# Mutating an antibody Fv against a HEPN domain protein

The target was the pEK499-p136 HEPN domain-containing protein from Rhizobiaceae.

Target sequence: MSAPERIYPTLNDLKFEIGQVLVCWCFFENTMRDHLKGAGLPQQILKGPVISHWRTYIKTTYPDRAHELLEAVEKVARVRNPLAHCIHSLHADPWTERSAVIACAAPDGTVHSFSIDDLRAACTELSKLMVTPIPWAKGD

Starting Fv, numbered sequentially along each chain: VH: EVQLVESGGGLVQPGGSLRLSCAASGFDINYVMIHWVRQAPGKGLEWVASINPYEGSTSYADSVKGRFTISADTSKNTAYLQMNSLRAEDTAVYYCARLIYLGFDYWGQGTLVTVSS VL: DIQMTQSPSSLSASVGDRVTITCRASQSVEDGLAWYQQKPGKAPKLLIYSADILQSGVPSRFSGSRSGTDFTLTISSLQPEDFATYYCQQYDSGRATFGQGTKVEIK

The two are predicted to dock like this:
Amino acid sequence: MSAPERIYPTLNDLKFEIGQVLVCWCFFENTMRDHLKGAGLPQQILKGPVISHWRTYIKTTYPDRAHELLEAVEKVARVRNPLAHCIHSLHADPWTERSAVIACAAPDGTVHSFSIDDLRAACTELSKLMVTPIPWAKGD
Amino acid sequence: EVQLVESGGGLVQPGGSLRLSCAASGFDINYVMIHWVRQAPGKGLEWVASINPYEGSTSYADSVKGRFTISADTSKNTAYLQMNSLRAEDTAVYYCARLIYLGFDYWGQGTLVTVSS
Amino acid sequence: DIQMTQSPSSLSASVGDRVTITCRASQSVEDGLAWYQQKPGKAPKLLIYSADILQSGVPSRFSGSRSGTDFTLTISSLQPEDFATYYCQQYDSGRATFGQGTKVEIK
Repeated sequence: MSAPERIYPTLNDLKFEIGQVLVCWCFFENTMRDHLKGAGLPQQILKGPVISHWRTYIKTTYPDRAHELLEAVEKVARVRNPLAHCIHSLHADPWTERSAVIACAAPDGTVHSFSIDDLRAACTELSKLMVTPIPWAKGD
Repeated sequence: EVQLVESGGGLVQPGGSLRLSCAASGFDINYVMIHWVRQAPGKGLEWVASINPYEGSTSYADSVKGRFTISADTSKNTAYLQMNSLRAEDTAVYYCARLIYLGFDYWGQGTLVTVSS
Repeated sequence: DIQMTQSPSSLSASVGDRVTITCRASQSVEDGLAWYQQKPGKAPKLLIYSADILQSGVPSRFSGSRSGTDFTLTISSLQPEDFATYYCQQYDSGRATFGQGTKVEIK
């Protein structure tokens, strides 16, 4: 009697990992807002897009580590941003090795393809960034 | 409200020592850099030193390197400038200021250090 | 070290005049430049950061601009309360450098 277990990722596994990248990015954006709030930036800035403000904060406050931290964030953004806006197709066959892939087509005609391992790596990098020794903003 | 208050200035002889304090309120110094900037009487602004209190990293102007030490006590939300081997050219008003967003948005009112025989 | 060359060292102008003050960096500082106003006996006050962003509470007659390594502070219509000394400042990698200052006198 053979086990009914699949060997390779399914379409649902791929969708789960896409969701994980997007959720982890939202948590990271909240961390960026908390840093900016702790640094005393006004609420008007905190309500809008924060990544450019957070980059300036990091360059100002952590100049020795700024290049490394900002490069790591940019690497994740190159995965997350197409997933948020540009998904064109999803494919996964649980009986075929390395078949799970996402294709994203940007408006300029650029195509980005991501494997399930690319998504998992992005989530891992985001987790490292959220525990990096950057002071947390304290709530009131 | 954000506030920085310097203290510890005074008259000291050449070769002497003095310790300045910068007490911060309205924010936690762990989230920003603290700098000392000085201004000799009738002269412009001169950057002196900086600290990131969270990392403990420091930088010094060449004119004070080896003689001045910047430090912070985050439990007291206070930064310090230890000034040793003082010279007449160190005579100035010393400001502490917080650095955020590539600029100094809050400054103390300054404390006068006079180095004179 | 980055050197900041500020000009003019002083100027006199009438209320309502347009005033410009220039800072030149010896090498690129990108957007890491700020402008300050200092009145006698007072600490400096931040006017402009990131070359062209107006600090909260600063009147809109103040503006900043950049062209390469040249940075300009403009006061579009000088007011009596604008009598002060103005400084530019760059910041890079934990270190700051100030220009030598421009004294603005109002008749």

All structures and binding effects were predicted by evaluating computer-modelled interfaces, and none was measured.

## Trial 1: heavy M33Q

For heavy M33Q, the predicted outcome was a loss of affinity. In CDR-H1, methionine had rested against T61 in a target helix. The mutant could not be placed reliably, but a polar amide may be a poor substitute for that nonpolar contact. The starting design remained the baseline.

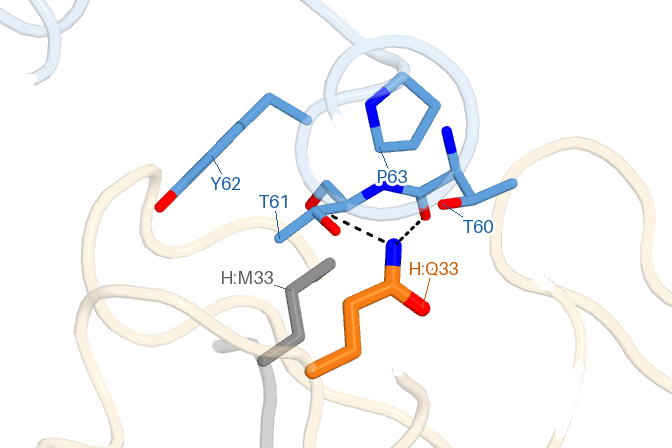
Heavy M33Q near target T60, T61, Y62 and P63, with the old side chain gray, the new one orange and target residues blue. Each close-up shows one of several predicted models, with close polar atoms joined by dashes; the text counts only contacts that most of the models share.

## Trial 2: heavy L99S

According to the structural model, heavy L99S decreased binding. This CDR-H3 leucine had packed against target T60. No dependable pose emerged with serine, which is probably too small and polar to cover the threonine. Leucine stayed.

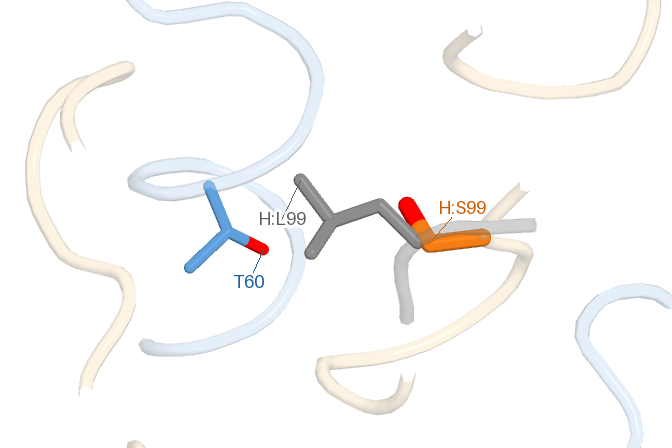
Heavy L99S beside target T60.

## Trial 3: heavy N30T

Heavy N30T was predicted to be roughly affinity-neutral. Both asparagine and threonine only grazed target Y62 and P135 from CDR-H1, so this peripheral exchange probably had little to disturb. It was not adopted.

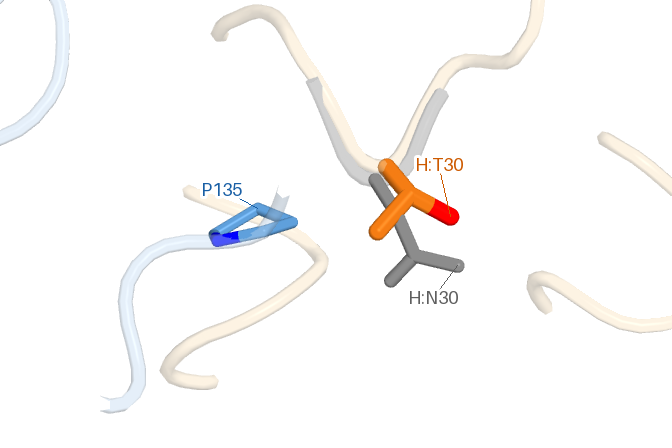
Heavy N30T beside target P135.

## Trial 4: heavy E55W + Y101P

After heavy E55W + Y101P, the predicted affinity was lower. Heavy E55 in CDR-H2 had lain against target Y62 and R65. Heavy Y101 in CDR-H3 had contacted target L41, H53 and T56, hydrogen-bonding to the histidine.

The mutant's pose was uncertain. Tryptophan removed a negative charge near an arginine, while proline removed an aromatic ring and constrained the backbone. Either could have been responsible, and both were discarded.

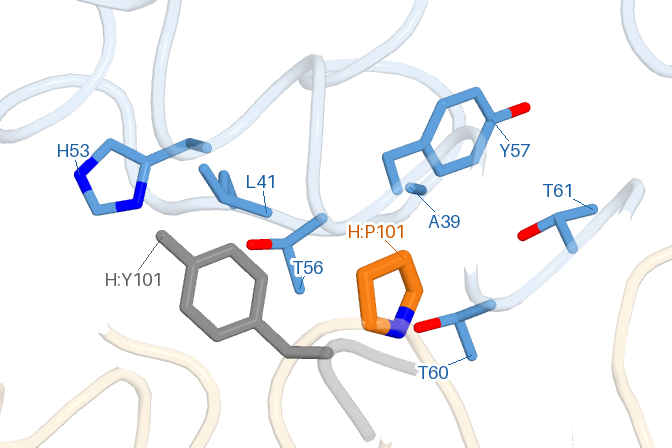
Heavy Y101P among target L41, H53, T56 and Y57.

## Trial 5: heavy N52I + heavy Y101S + light Y91R

For heavy N52I + heavy Y101S + light Y91R, the prediction was weaker binding. Heavy N52 in CDR-H2 had hydrogen-bonded to the backbone of target T61, and light Y91 in CDR-L3 to that of target T60.

Isoleucine's side chain cannot form such a bond, and serine and arginine each replaced a contacting ring. With no reliable pose, these possible costs could not be separated. The baseline stood.

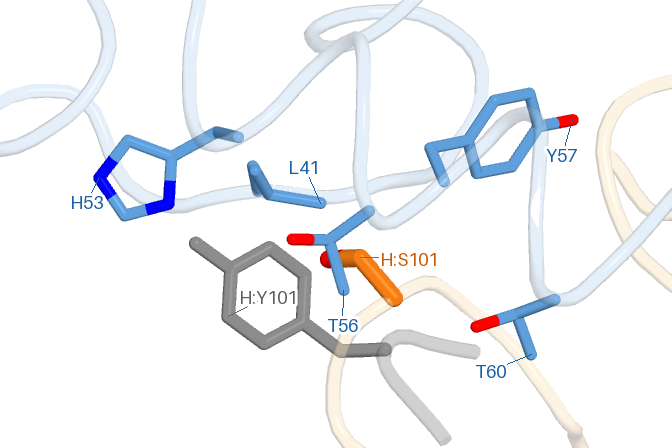
Heavy Y101S near target L41, H53 and T56.

## Trial 6: heavy V32I + heavy E55D + light Y91L

In the model, heavy V32I + heavy E55D + light Y91L reduced binding, and the pose was unresolved. Isoleucine added bulk where heavy V32 in CDR-H1 had met target A39. Aspartate kept the charge near target R65 but had less reach, and leucine lacked the hydroxyl of light Y91 beside target T60. Any of these might have spoiled the fit, and none was kept.

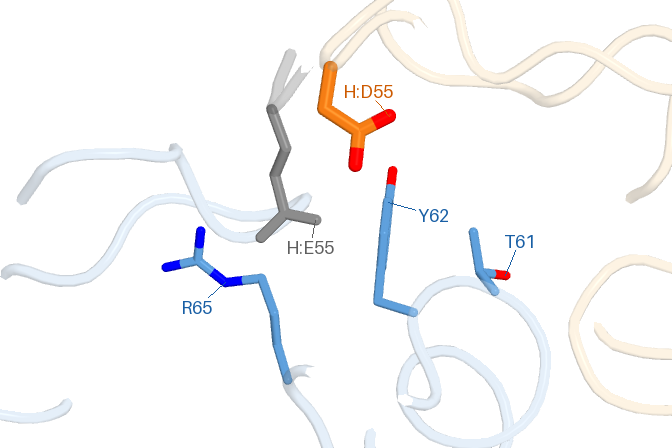
Heavy E55D near target T61, Y62 and R65.

## Trial 7: heavy M33Q + Y101I + L102T

Heavy M33Q + Y101I + L102T was predicted to be affinity-reducing. Heavy L102 in CDR-H3 had leaned on target T56 and bonded through its backbone to target T60. Threonine and isoleucine offered less nonpolar surface than the residues they replaced, although no trustworthy pose showed the consequences. Heavy M33Q had been unfavorable alone and might explain the loss by itself. The set was dropped.

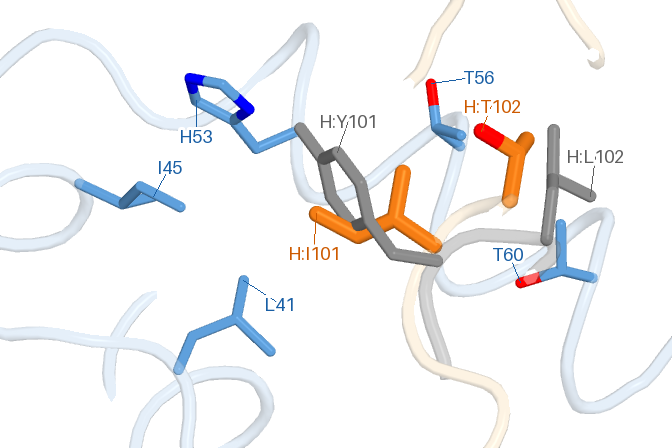
Heavy Y101I + L102T facing target L41, H53, T56 and T60.

## Trial 8: heavy Y31K

After heavy Y31K, the predicted affinity was about the same. This CDR-H1 tyrosine had spread across target G38, A39 and P135 to A137, hydrogen-bonding to the backbones of target W136 and A137. Lysine retained only the packing against target W136 and a bond from its own backbone to target Y57.

The ring's many contacts were apparently dispensable here, for reasons the structure did not reveal. The baseline kept tyrosine.

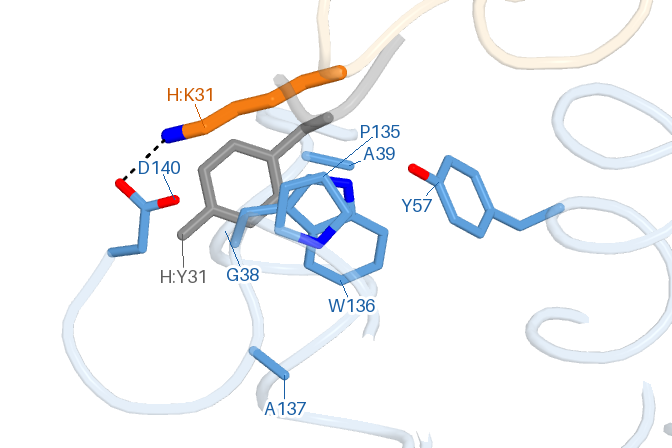
Heavy Y31K near target G38, A39, Y57 and P135 to A137.

## Trial 9: light Y91R

For light Y91R alone, the predicted outcome was reduced affinity. Tyrosine had both covered target T60 and hydrogen-bonded to its backbone. The mutant had no convincing pose, but a flexible, positive side chain may fit poorly next to target K59. This rejected mutation could also have contributed to the loss in trial 5.

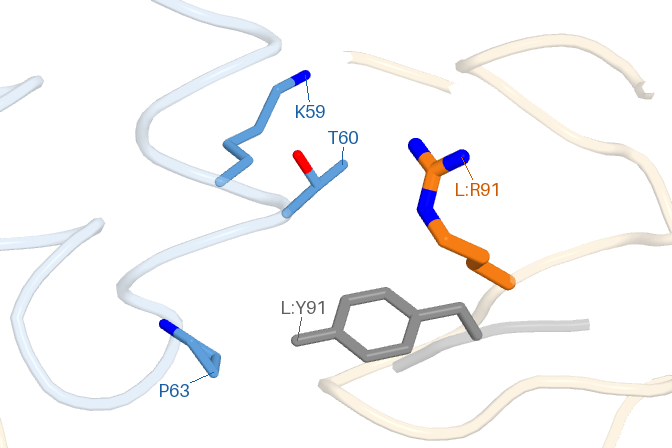
Light Y91R near target K59, T60 and P63.

## Trial 10: heavy Y31I + L99I

According to the structural model, heavy Y31I + L99I increased binding. Heavy I31 kept contact with target P135 and A137 but lost the tyrosine residue's hydrogen bonds. Heavy I99 met target T60 as leucine had, and heavy M33 gained a contact with target P63.

The branched side chains may have seated the loops differently, but the contacts did not clearly explain the gain or credit either mutation. The pair became the new baseline.

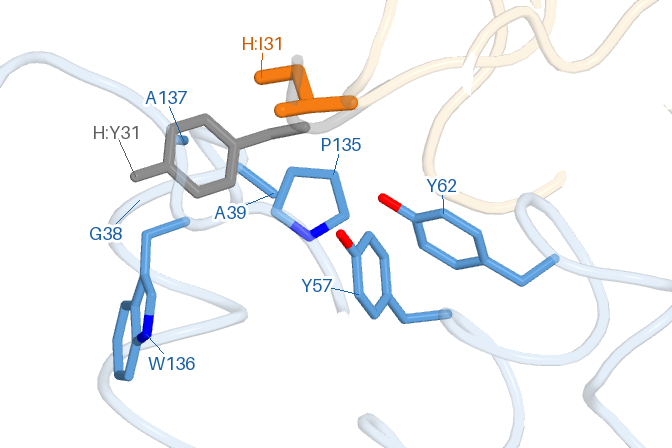
Heavy Y31I near target Y57 and P135 to A137.

## Trial 11: heavy E55Q + Y101R + L102S

Heavy E55Q + Y101R + L102S was computed to be affinity-reducing. In the new baseline, heavy E55 formed a salt bridge with target R65, although it also lay near negative target D64. Heavy Y101 now reached target I45 and Y57 as well.

No pose was established for the mutant. Glutamine could not keep the salt bridge, and arginine and serine brought polar groups to largely nonpolar contacts. These were plausible costs, and the baseline was retained.

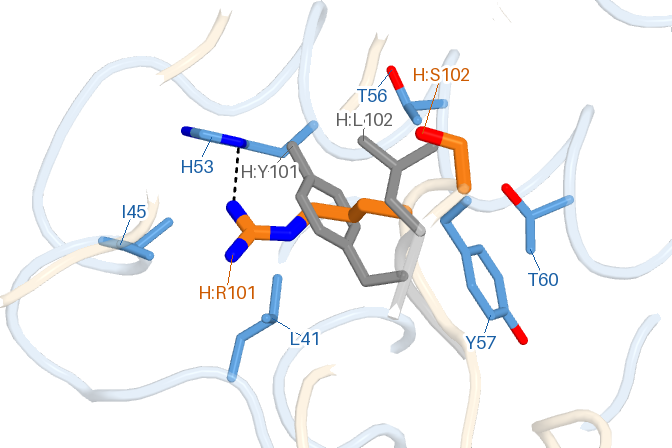
Heavy Y101R + L102S near target L41, I45, H53, T56 and Y57.

## Trial 12: light S93N

After light S93N, the predicted affinity was higher. Serine in CDR-L3 had brushed target K59 and P63, and asparagine brushed only the proline. Elsewhere, heavy I31 gained a contact with target W136. The local contacts did not account for the improvement, which may have been indirect. Light N93 joined the baseline.

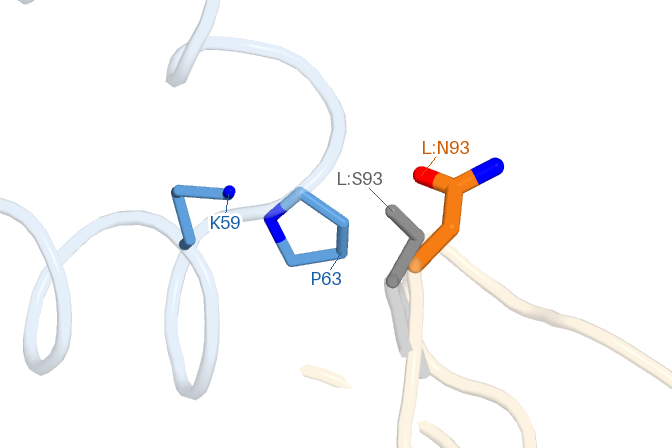
Light S93N near target K59 and P63.

## Trial 13: heavy I31Y + heavy I99L + light I53T

For heavy I31Y + heavy I99L + light I53T, the predicted outcome was a loss of affinity. Heavy Y31 traded contact with target W136 for target H35, G38, A39 and P135, and heavy L99 still met target T60. In CDR-L2, light T53 lost isoleucine's faint contact with target Q44 and I45.

Other contacts came and went, and the losses included a backbone hydrogen bond between heavy I100 and target T61. Undoing trial 10 may have shifted CDR-H3, although the light mutation could also have mattered. The baseline was unchanged.

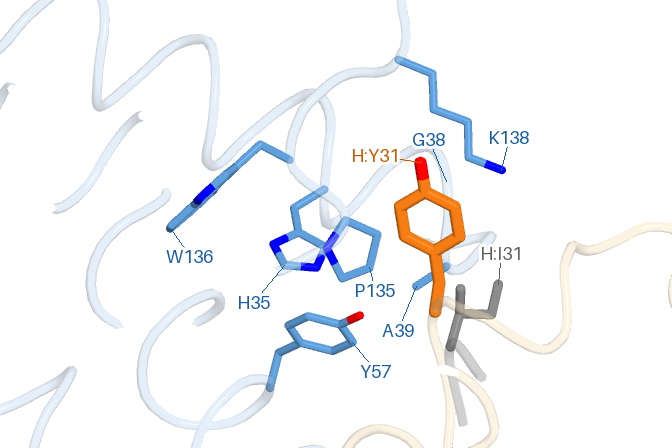
Heavy I31Y near target H35, G38, A39, Y57 and P135.

## Trial 14: heavy I31K + I99L

In the model, heavy I31K + I99L decreased binding sharply. Lysine bonded through its backbone to target Y57 but did not pack against target W136. Leucine still touched target T60, yet heavy I100 again lost its bond to target T61, and heavy M33 left target P63.

Lysine had been tolerated in trial 8, and both this trial and trial 13 restored heavy L99. That suggested a preference for isoleucine at heavy 99, without isolating it. Neither mutation was kept.

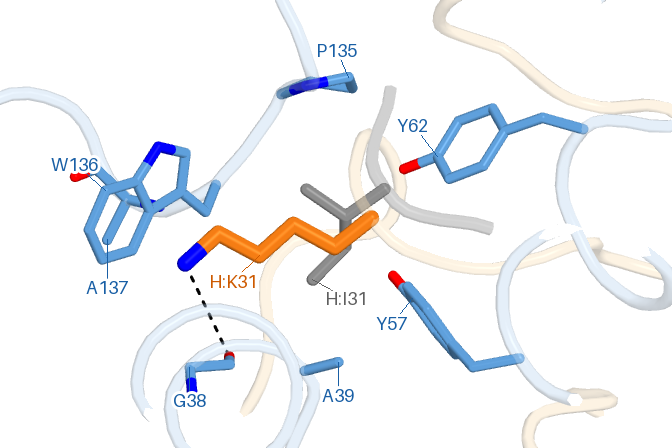
Heavy I31K near target Y57, P135 and W136.

## Trial 15: heavy I31Y + Y54S + Y101F

Heavy I31Y + Y54S + Y101F was predicted to be affinity-enhancing. Heavy Y31 lay across target H35, G38, A39, I134 and P135, this time with heavy I99 retained. Heavy F101 lost the hydrogen bond to target H53 but kept all of tyrosine's packing partners, suggesting that the ring mattered more than the hydroxyl.

In CDR-H2, heavy S54 still touched target P135, while its hydrogen bond moved from the backbone of target P133 to that of W136. Heavy E55 gained a backbone bond to target W136 and no longer sat close to target D64. The smaller serine may have let the loops approach, but no mutation was tested separately. All three were carried forward.

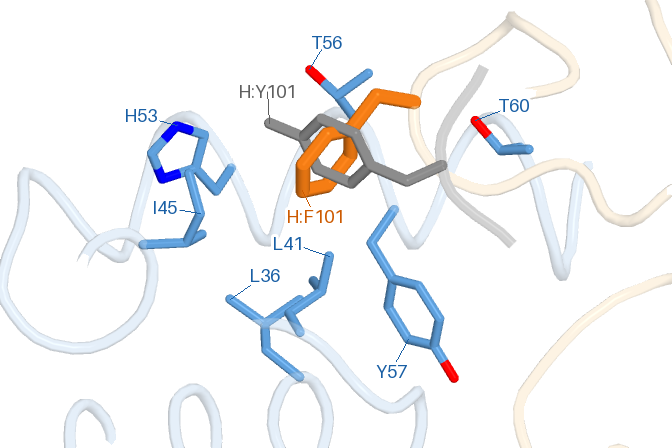
Heavy Y101F among target L41, I45, H53, T56 and Y57.

## What the predictions favor

The best design came from trial 15 and differed from the start by heavy Y54S + heavy L99I + heavy Y101F + light S93N. It was predicted to bind far better than the starting Fv, with moderate confidence in its interface.

Final sequence: VH: EVQLVESGGGLVQPGGSLRLSCAASGFDINYVMIHWVRQAPGKGLEWVASINPSEGSTSYADSVKGRFTISADTSKNTAYLQMNSLRAEDTAVYYCARIIFLGFDYWGQGTLVTVSS VL: DIQMTQSPSSLSASVGDRVTITCRASQSVEDGLAWYQQKPGKAPKLLIYSADILQSGVPSRFSGSRSGTDFTLTISSLQPEDFATYYCQQYDNGRATFGQGTKVEIK

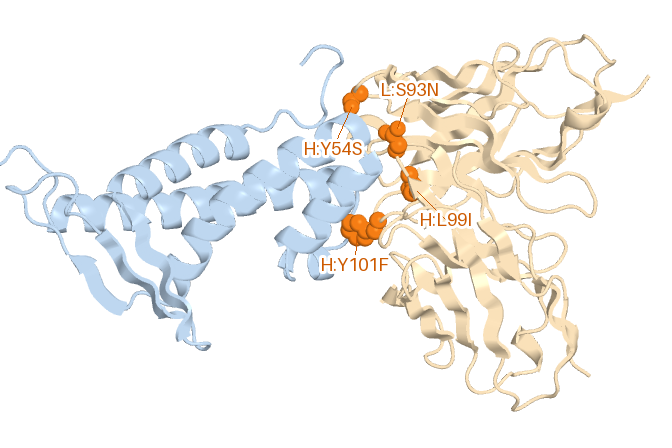
The whole final complex, with the target pale blue, the binder pale orange and side chains that differ from the start as orange spheres.

The predictions favor nonpolar coverage of the target helix around T56, T60 and T61, supplied by heavy M33, I99 and L102. Heavy I100 covers target A39 and L41, and an aromatic ring at heavy 101 spans target L41, I45, H53, T56 and Y57. Heavy N52 and light Y91 provide hydrogen bonds to the backbone of target T61 and T60.

Beside target P135 and W136, the favored combination has tyrosine at heavy 31 and a small serine at heavy 54, although heavy 31 proved adaptable. Acidic heavy E55 and light D31 pair with target R65 and K59. Asparagine is preferred at light 93, for unclear reasons.

The predictions argue against glutamine at heavy 33, serine at heavy 99 and arginine at light 91. They also disfavor losing the ring at heavy 101, replacing heavy E55 or putting small polar residues at heavy 102, although those changes were tested only in combinations.